A minibinder against Salmonella typhimurium methylated-DNA--protein-cysteine methyltransferase

The starting design is an 84-residue minibinder that lays two helices and their connecting loop across a mostly helical face of its target, methylated-DNA--protein-cysteine methyltransferase from Salmonella typhimurium. Every structure and change in binding described here is computed, not measured.

Target sequence: MLRLLEEKIATPLGPLWVVCDEQFRLRAIEWEQYRDRMEQLLNIHYRHEGYERVSATNPGGLSDKLADYFAGNLAVIDTLETATGGTPFQREVWQALRAIPCGQVMHYGQLAAQLGRPGAARAVGAANGANPISIVVPCHRVIGRNGTLTGYAGGVQRKEWLLRHEGYLLL

Starting binder sequence: MELSPRQREVLEKAARSLREALEDLRRYGVEVTPAYVAFYRSQYARQLAEQWEEAAARGEAEELFGGPPLSQEEIEAALEELMR

In silico complex, binder last:
Amino acid sequence: MLRLLEEKIATPLGPLWVVCDEQFRLRAIEWEQYRDRMEQLLNIHYRHEGYERVSATNPGGLSDKLADYFAGNLAVIDTLETATGGTPFQREVWQALRAIPCGQVMHYGQLAAQLGRPGAARAVGAANGANPISIVVPCHRVIGRNGTLTGYAGGVQRKEWLLRHEGYLLL
Amino acid sequence: MELSPRQREVLEKAARSLREALEDLRRYGVEVTPAYVAFYRSQYARQLAEQWEEAAARGEAEELFGGPPLSQEEIEAALEELMR
């Protein structure tokens, strides 16, 4: 039985759920608007093991650190521990996302090639779209080859905001 | 379903893209359970609904999508049928 500590925090982009385990490793971050998506992924990853959700305040200091990111301390999210379900391929993609520097982006094909799977752009995109931990696993930093902002689970407007906040979309 | 030709084209393209993504995931060892299929279908439907609504807000829904926005639920049902 996995105990998940959760808190909904206010952000400039709307309410955001922060979910971690008892070791304070992030397990989910998702917008309240898309809470159903968060619950689907929690069930996919943890239903067999069983899990329960417990309200908490600033578990492990994680809610404060996410607030710091929105306040302009962009590097703080690189320090946060994560633990994800998913397959080995998905976890490999999510780990590679965290290696994309703040303020930079990568195209789906570039990420696939970097993983040694140059024909896998579509599968990489699908794995990116199943990211359980928004922002901290920075799926918003992967864009289409023509520079489009499509494919972000939190919506194109939030993706644009996050990229601009991180210093990419300064044009 | 009563769809204009352009609405049908949009939904068929989305269904193809979704099917191909699921096939690619299987190729790379992801077990694509019914729960994952439902997850991705819901995500594709939501993203398409949001793009369609944004186009409608700009007066471009007819040109880009062939008609007024379908709801996420209507798109999801259409994708499910097209993928059978």

On binder helix 1, E20 and D24 form salt bridges with target R122, L25 covers target A123 and A126, and Y28 lies against target F89, R117, A120 and A123. Binder V30, in the loop, meets target T87 and F89. On binder helix 2, F39 nestles among target R37, Q40, L41, I44 and A130, while the binder's Y36, Y40, Q43, R46 and E50 supply hydrogen bonds. Each variant is made from and compared with the incumbent, the best design so far.

The first variant combines Y28Q, Y36L and Q43N, and predicted affinity falls sharply. No reliable pose emerges, so only the old contacts offer clues. The binder gives up the ring beside target F89, the tyrosine that hydrogen-bonds to target H45 and Q90, and some reach toward target R37. Any of these losses could matter.

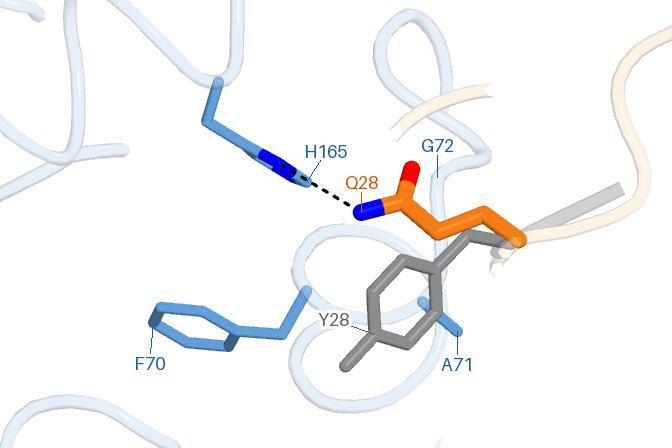
Y28Q near target F70, A71, G72 and H165, with the old binder overlaid on the new pose, the old side chain gray, the new one orange and target residues blue. Throughout, dashed lines are the polar contacts of just the one model drawn; the text counts only contacts that most of the models share.

With Y28V, Y36L and Q43N, predicted affinity is again far lower, and the binder's placement is uncertain. Valine is nonpolar, unlike glutamine, but probably too short to span the tyrosine's patch. The two shared replacements could also be responsible.

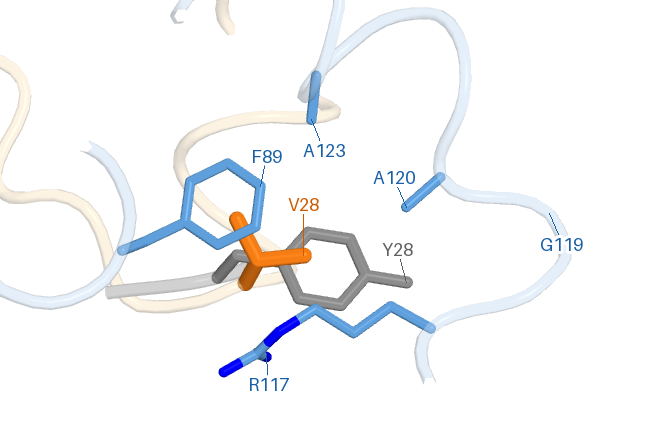
Y28V beside target F89, R117, A120 and A123.

Pairing D24Y with V30N sends computed binding far down. The first replacement removes a carboxylate paired with target R122, and the second puts a polar amide where valine meets target T87 and F89. Both seem poor chemical matches, though there is no dependable pose to check.

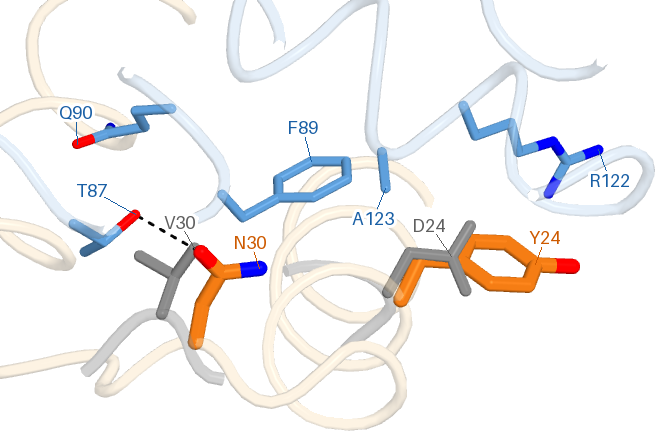
V30N and D24Y with target T87, F89, Q90, R122 and A123.

A21I, Y36L and F39E come next, and predicted affinity is lower. The binder sits differently: position 21 on helix 1 goes from grazing target A126 to pressing on target W161 and H165, binder L36 brushes target A71, and binder E39 has no lasting partner. A charge plausibly suits the largely nonpolar phenylalanine site poorly.

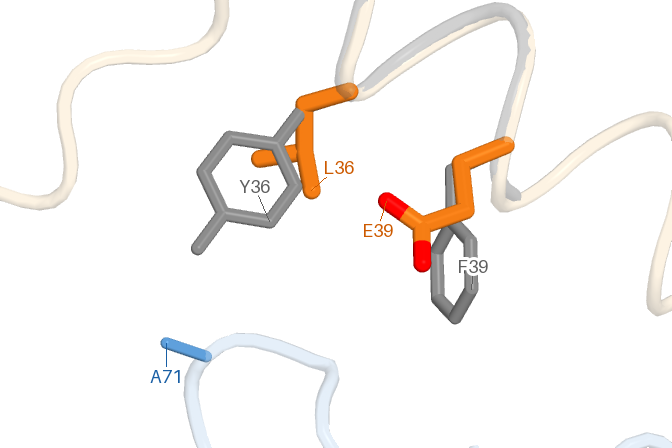
F39E and Y36L with target A71, the old binder overlaid on the new pose.

For S17Y, D24W and A35Y, predicted affinity falls steeply. Large aromatics replace a serine with no regular contact, the aspartate paired with target R122, and a small alanine against target I44. Crowding or the lost charge may be why no clear pose forms.

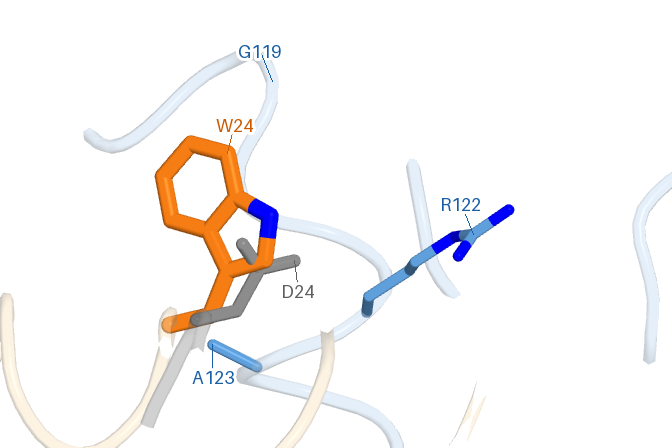
D24W beside target G119, R122 and A123.

Under L25K, Y36L and Q43N, computed binding goes down a long way, leaving the pose unresolved. Lysine brings a charge to where leucine covers the methyl groups of target A123 and A126, a likely mismatch, although its effect cannot be separated from those of its companions.

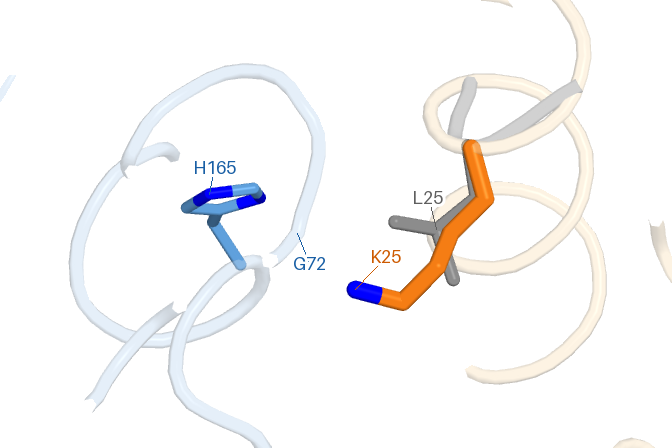
L25K with target G72 and H165, the old binder overlaid on the new pose.

With A21D and R46N, predicted affinity rises. Binder D21 makes a salt bridge to target R122, where alanine only grazed target A126. Binder N46 stays against target Y34 but lacks arginine's hydrogen bond to the target A153 backbone. Binder D24 trades its salt bridge for a hydrogen bond to the target A123 backbone, binder S17 gains a backbone hydrogen bond with target R122, and binder Q43 shifts from target R37 to the backbone of target G129. The new charge pair may drive the gain, but neither replacement is tested alone. This variant becomes the incumbent.

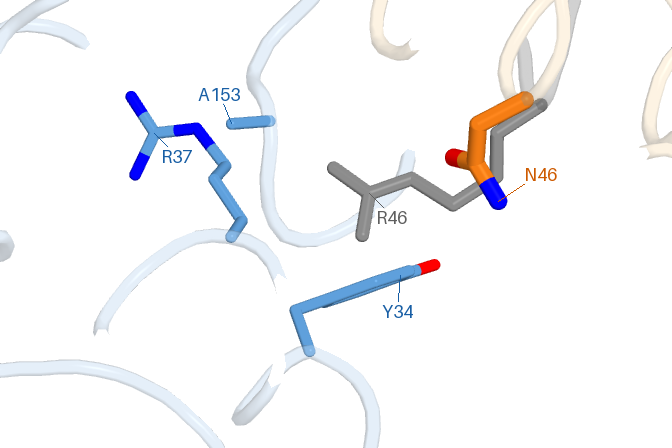
R46N beside target Y34, R37 and A153.

D24Y, Y40V and Q47Y together leave predicted affinity far lower, with no trustworthy pose. Valine cannot reproduce binder Y40's hydrogen bond to the target A126 backbone. The new tyrosines may also be too bulky, at position 24 against target R122 and A123, or at position 47 of helix 2, which only skims target L149 and G151 in the incumbent.

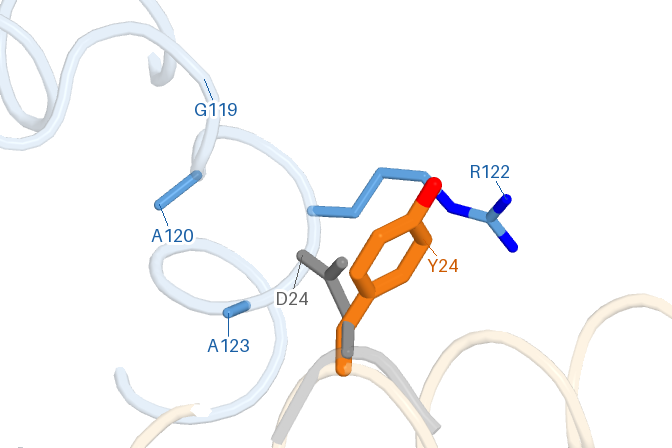
D24Y beside target G119, A120, R122 and A123.

The next variant carries D21I, Y28F and Y36L, and computed binding goes down sharply. It removes the binder's new salt bridge to target R122, the hydroxyl at position 28, and the hydrogen bonds to target H45 and Q90. Shedding these polar groups at once may explain why the binder finds no definite position.

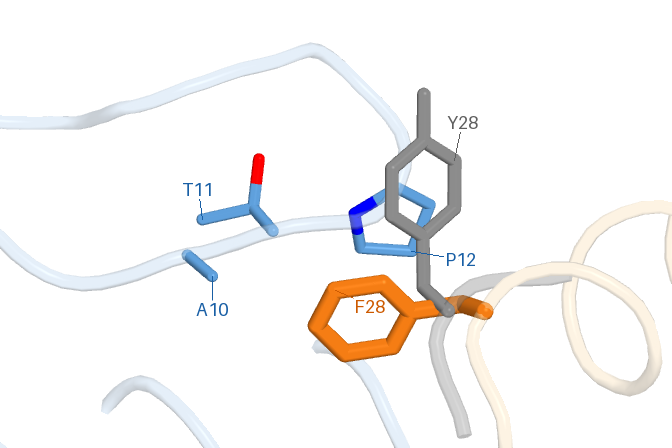
Y28F with target A10, T11 and P12, the old binder overlaid on the new pose.

With D21E and Y28F, predicted affinity is essentially unchanged. Binder E21 rests on target R122 and A126 without a salt bridge, while binder D24 recovers its own to that arginine. Binder F28 keeps target A120 and A123 but loses target F89 and R117. The hydroxyl appears dispensable in this setting. Neither replacement is kept.

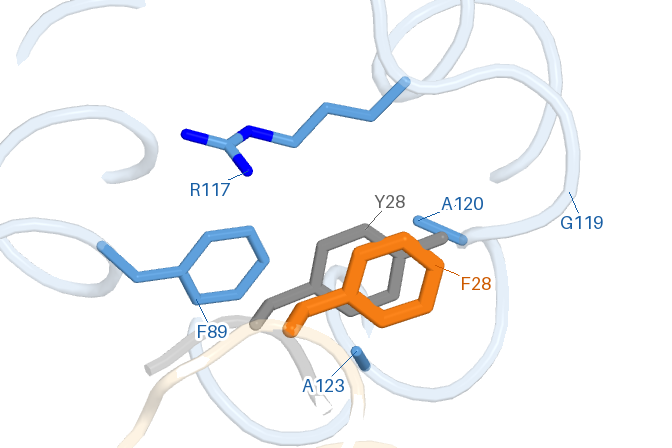
Y28F beside target F89, R117, A120 and A123.

Y36L with Y44W gives lower predicted affinity. Binder L36 loses the hydrogen bonds to target H45 and Q90 and scarcely reaches target I44, which binder A35 also releases. Further along helix 2, W44 fails to keep tyrosine's contact with target L149. Either replacement could account for the decline.

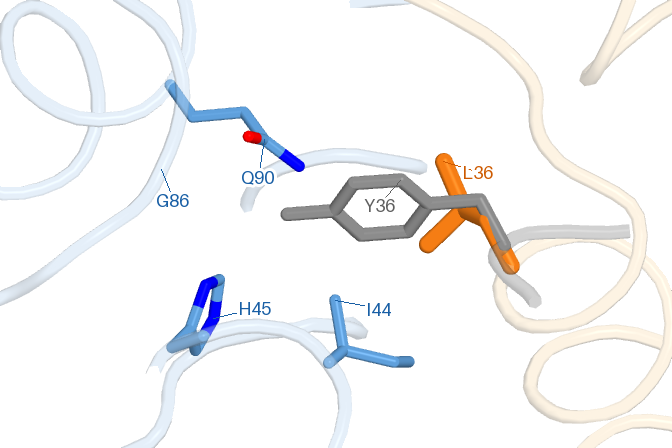
Y36L beside target I44, H45, G86 and Q90.

For S42A, Q43S and N46R, computed binding goes up. Binder position 42 still only brushes target Q40, and the shorter S43 loses the hydrogen bond to the target G129 backbone. The restored binder R46 lies on target Y34, close to the like charge of target R37. These contacts do not explain the gain. All three replacements join D21 in the new incumbent.

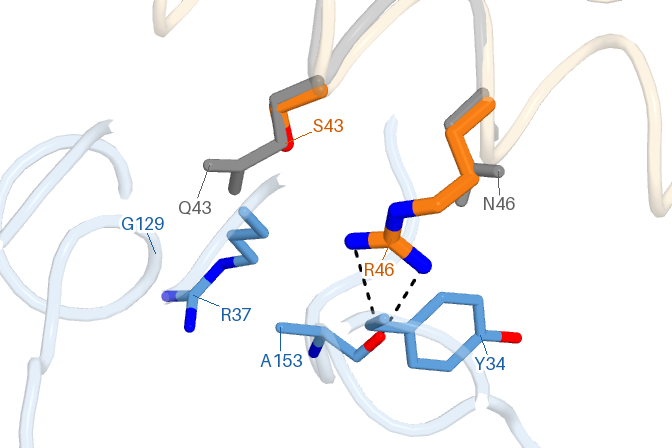
N46R and Q43S with target Y34, R37, G129 and A153.

S17E, D21V and Y36L follow, and predicted affinity is slightly higher. Binder E17 drops serine's hydrogen bonds to target R122, and binder V21 touches that arginine without a charge pair, while binder D24 regains its salt bridge to it. Binder L36 only skims target I44, and binder V30 picks up target Q90. These shifts may offset the lost polar contacts, and the tyrosine at position 36 appears unnecessary in this combination. The variant takes over as incumbent.

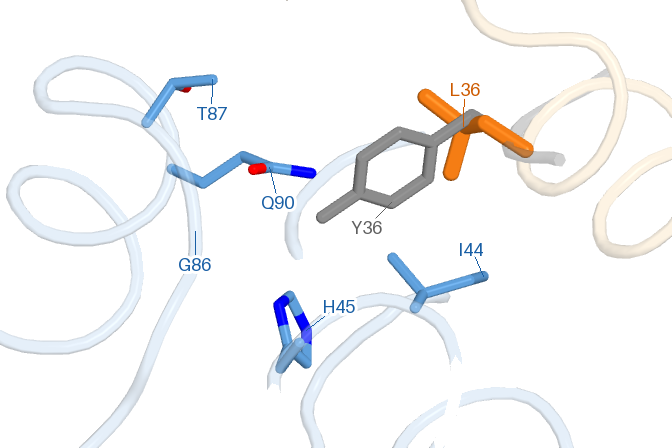
Y36L with target I44, H45, T87 and Q90.

With E2R, D24E and L25K, predicted affinity falls a long way. Helix 1 leaves target R122, A123 and A126 for another site, where binder E24 meets target W161 and pairs with target R164, and binder K25 hydrogen-bonds to target H165. Binder position 2 has no steady contact either way. Lysine may again be unwelcome on the alanine patch, and new polar contacts elsewhere seem not to compensate.

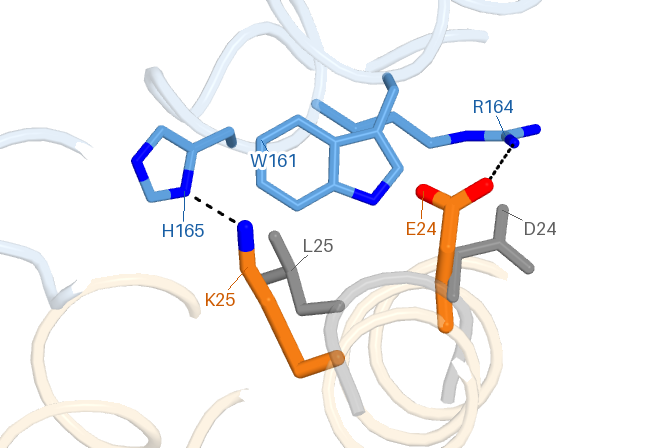
L25K and D24E with target W161, R164 and H165, the old binder overlaid on the new pose.

Combining D24A and F39L makes predicted affinity much lower. The binder stays at its site, so the losses can be traced. Binder A24 still touches target A123 but cannot pair with target R122. Binder L39 keeps target Q40, L41 and I44 but falls short of target R37 and A130. The charge, the ring's reach, or both seem important.

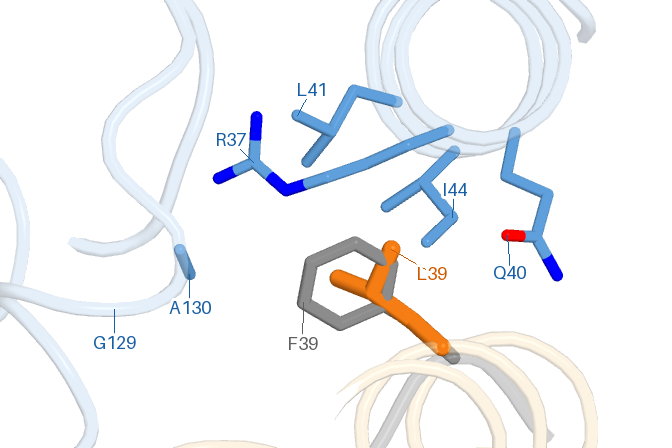
F39L among target R37, Q40, L41, I44 and A130.

Under E17M, F39R and Q47N, computed binding goes down. In an altered pose, two previously free binder positions find partners: M17 lies on target R164, G167, Y168 and L169, and N47 hydrogen-bonds to the target E166 backbone. Binder R39 bonds to the target G72 backbone, suggesting that the phenylalanine site is a poor home for positive charge too.

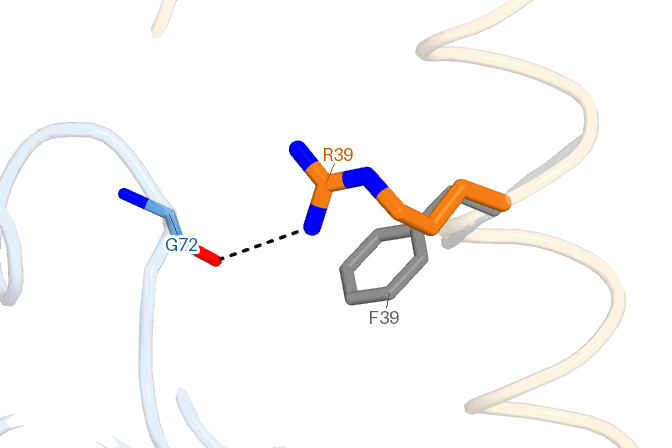
F39R with target G72, the old binder overlaid on the new pose.

For Y28Q, F39W and A56S, predicted affinity is far lower, and no pose is convincing. Binder A56 on helix 2 has no regular target contact, so the aromatic positions are likelier causes. Glutamine lacks the flat surface offered to target A120 and A123, and tryptophan may overfill the space beside target L41 and I44.

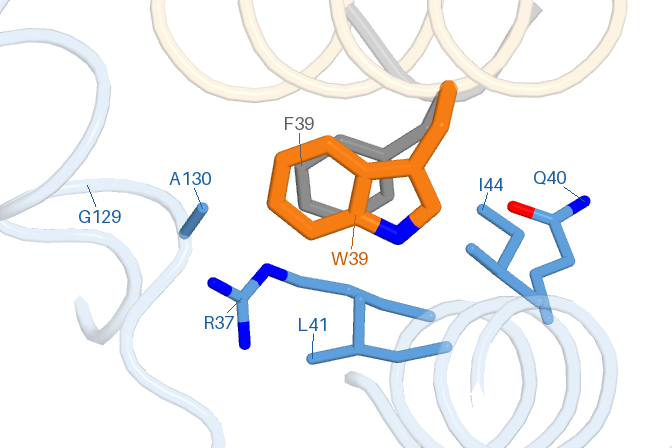
F39W among target R37, Q40, L41, I44 and A130.

With L36R and Y44W, computed binding goes down steeply. In the incumbent, binder L36 hardly meets target I44 and binder Y44 has no persistent partner, so lost contacts explain little. Added charge or bulk may disturb how helix 2 sits, but the pose is too uncertain to tell.

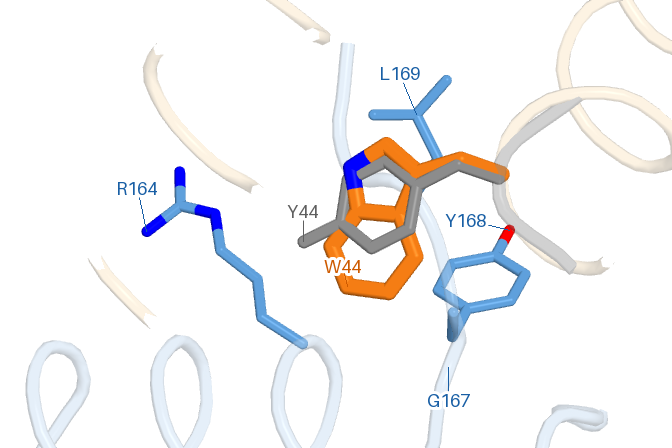
Y44W with target R164, G167, Y168 and L169, the old binder overlaid on the new pose.

The best design overall is the incumbent produced by S17E, D21V and Y36L. It differs from the start by S17E, A21V, Y36L, S42A and Q43S. Its predicted affinity is far higher than the starting design's, and its interface is modelled with confidence.

Final binder sequence: MELSPRQREVLEKAARELREVLEDLRRYGVEVTPALVAFYRASYARQLAEQWEEAAARGEAEELFGGPPLSQEEIEAALEELMR

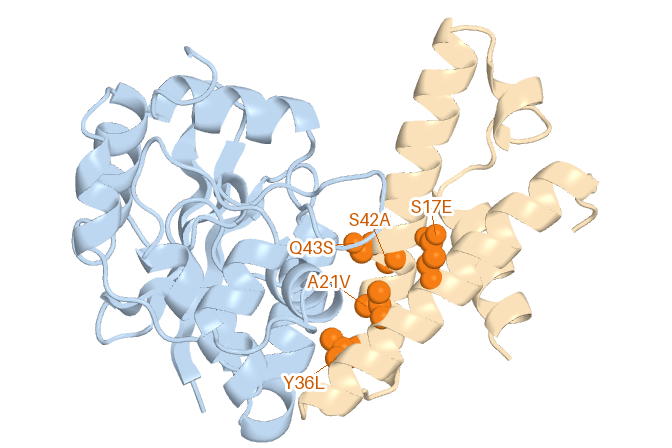
The final complex, with the target pale blue, the binder pale orange and side chains that differ from the start as orange spheres.

On binder helix 1, the predictions favor acids at positions 20 and 24 to pair with target R122, with valine or aspartate at 21 beside them. They favor leucine at 25 over target A123 and A126, an aromatic ring at 28 against target A120 and A123, and valine at loop position 30 beside target T87 and F89. On binder helix 2, they favor phenylalanine at 39 against target L41, I44 and A130, and tyrosine at 40 reaching the target A126 backbone, while binder R46 and E50 flank target Y34. Binder positions 42 and 43 accept small side chains, and leucine at 36 depends on its company.

The predictions disfavor charge at binder positions 25 and 39, losing the aspartate at 24 or the ring at 28, resizing F39, and tryptophan at 44. These are inferences from replacements made in groups, but together they point to acids around the target's R122 and closely fitted nonpolar side chains over its helical surface.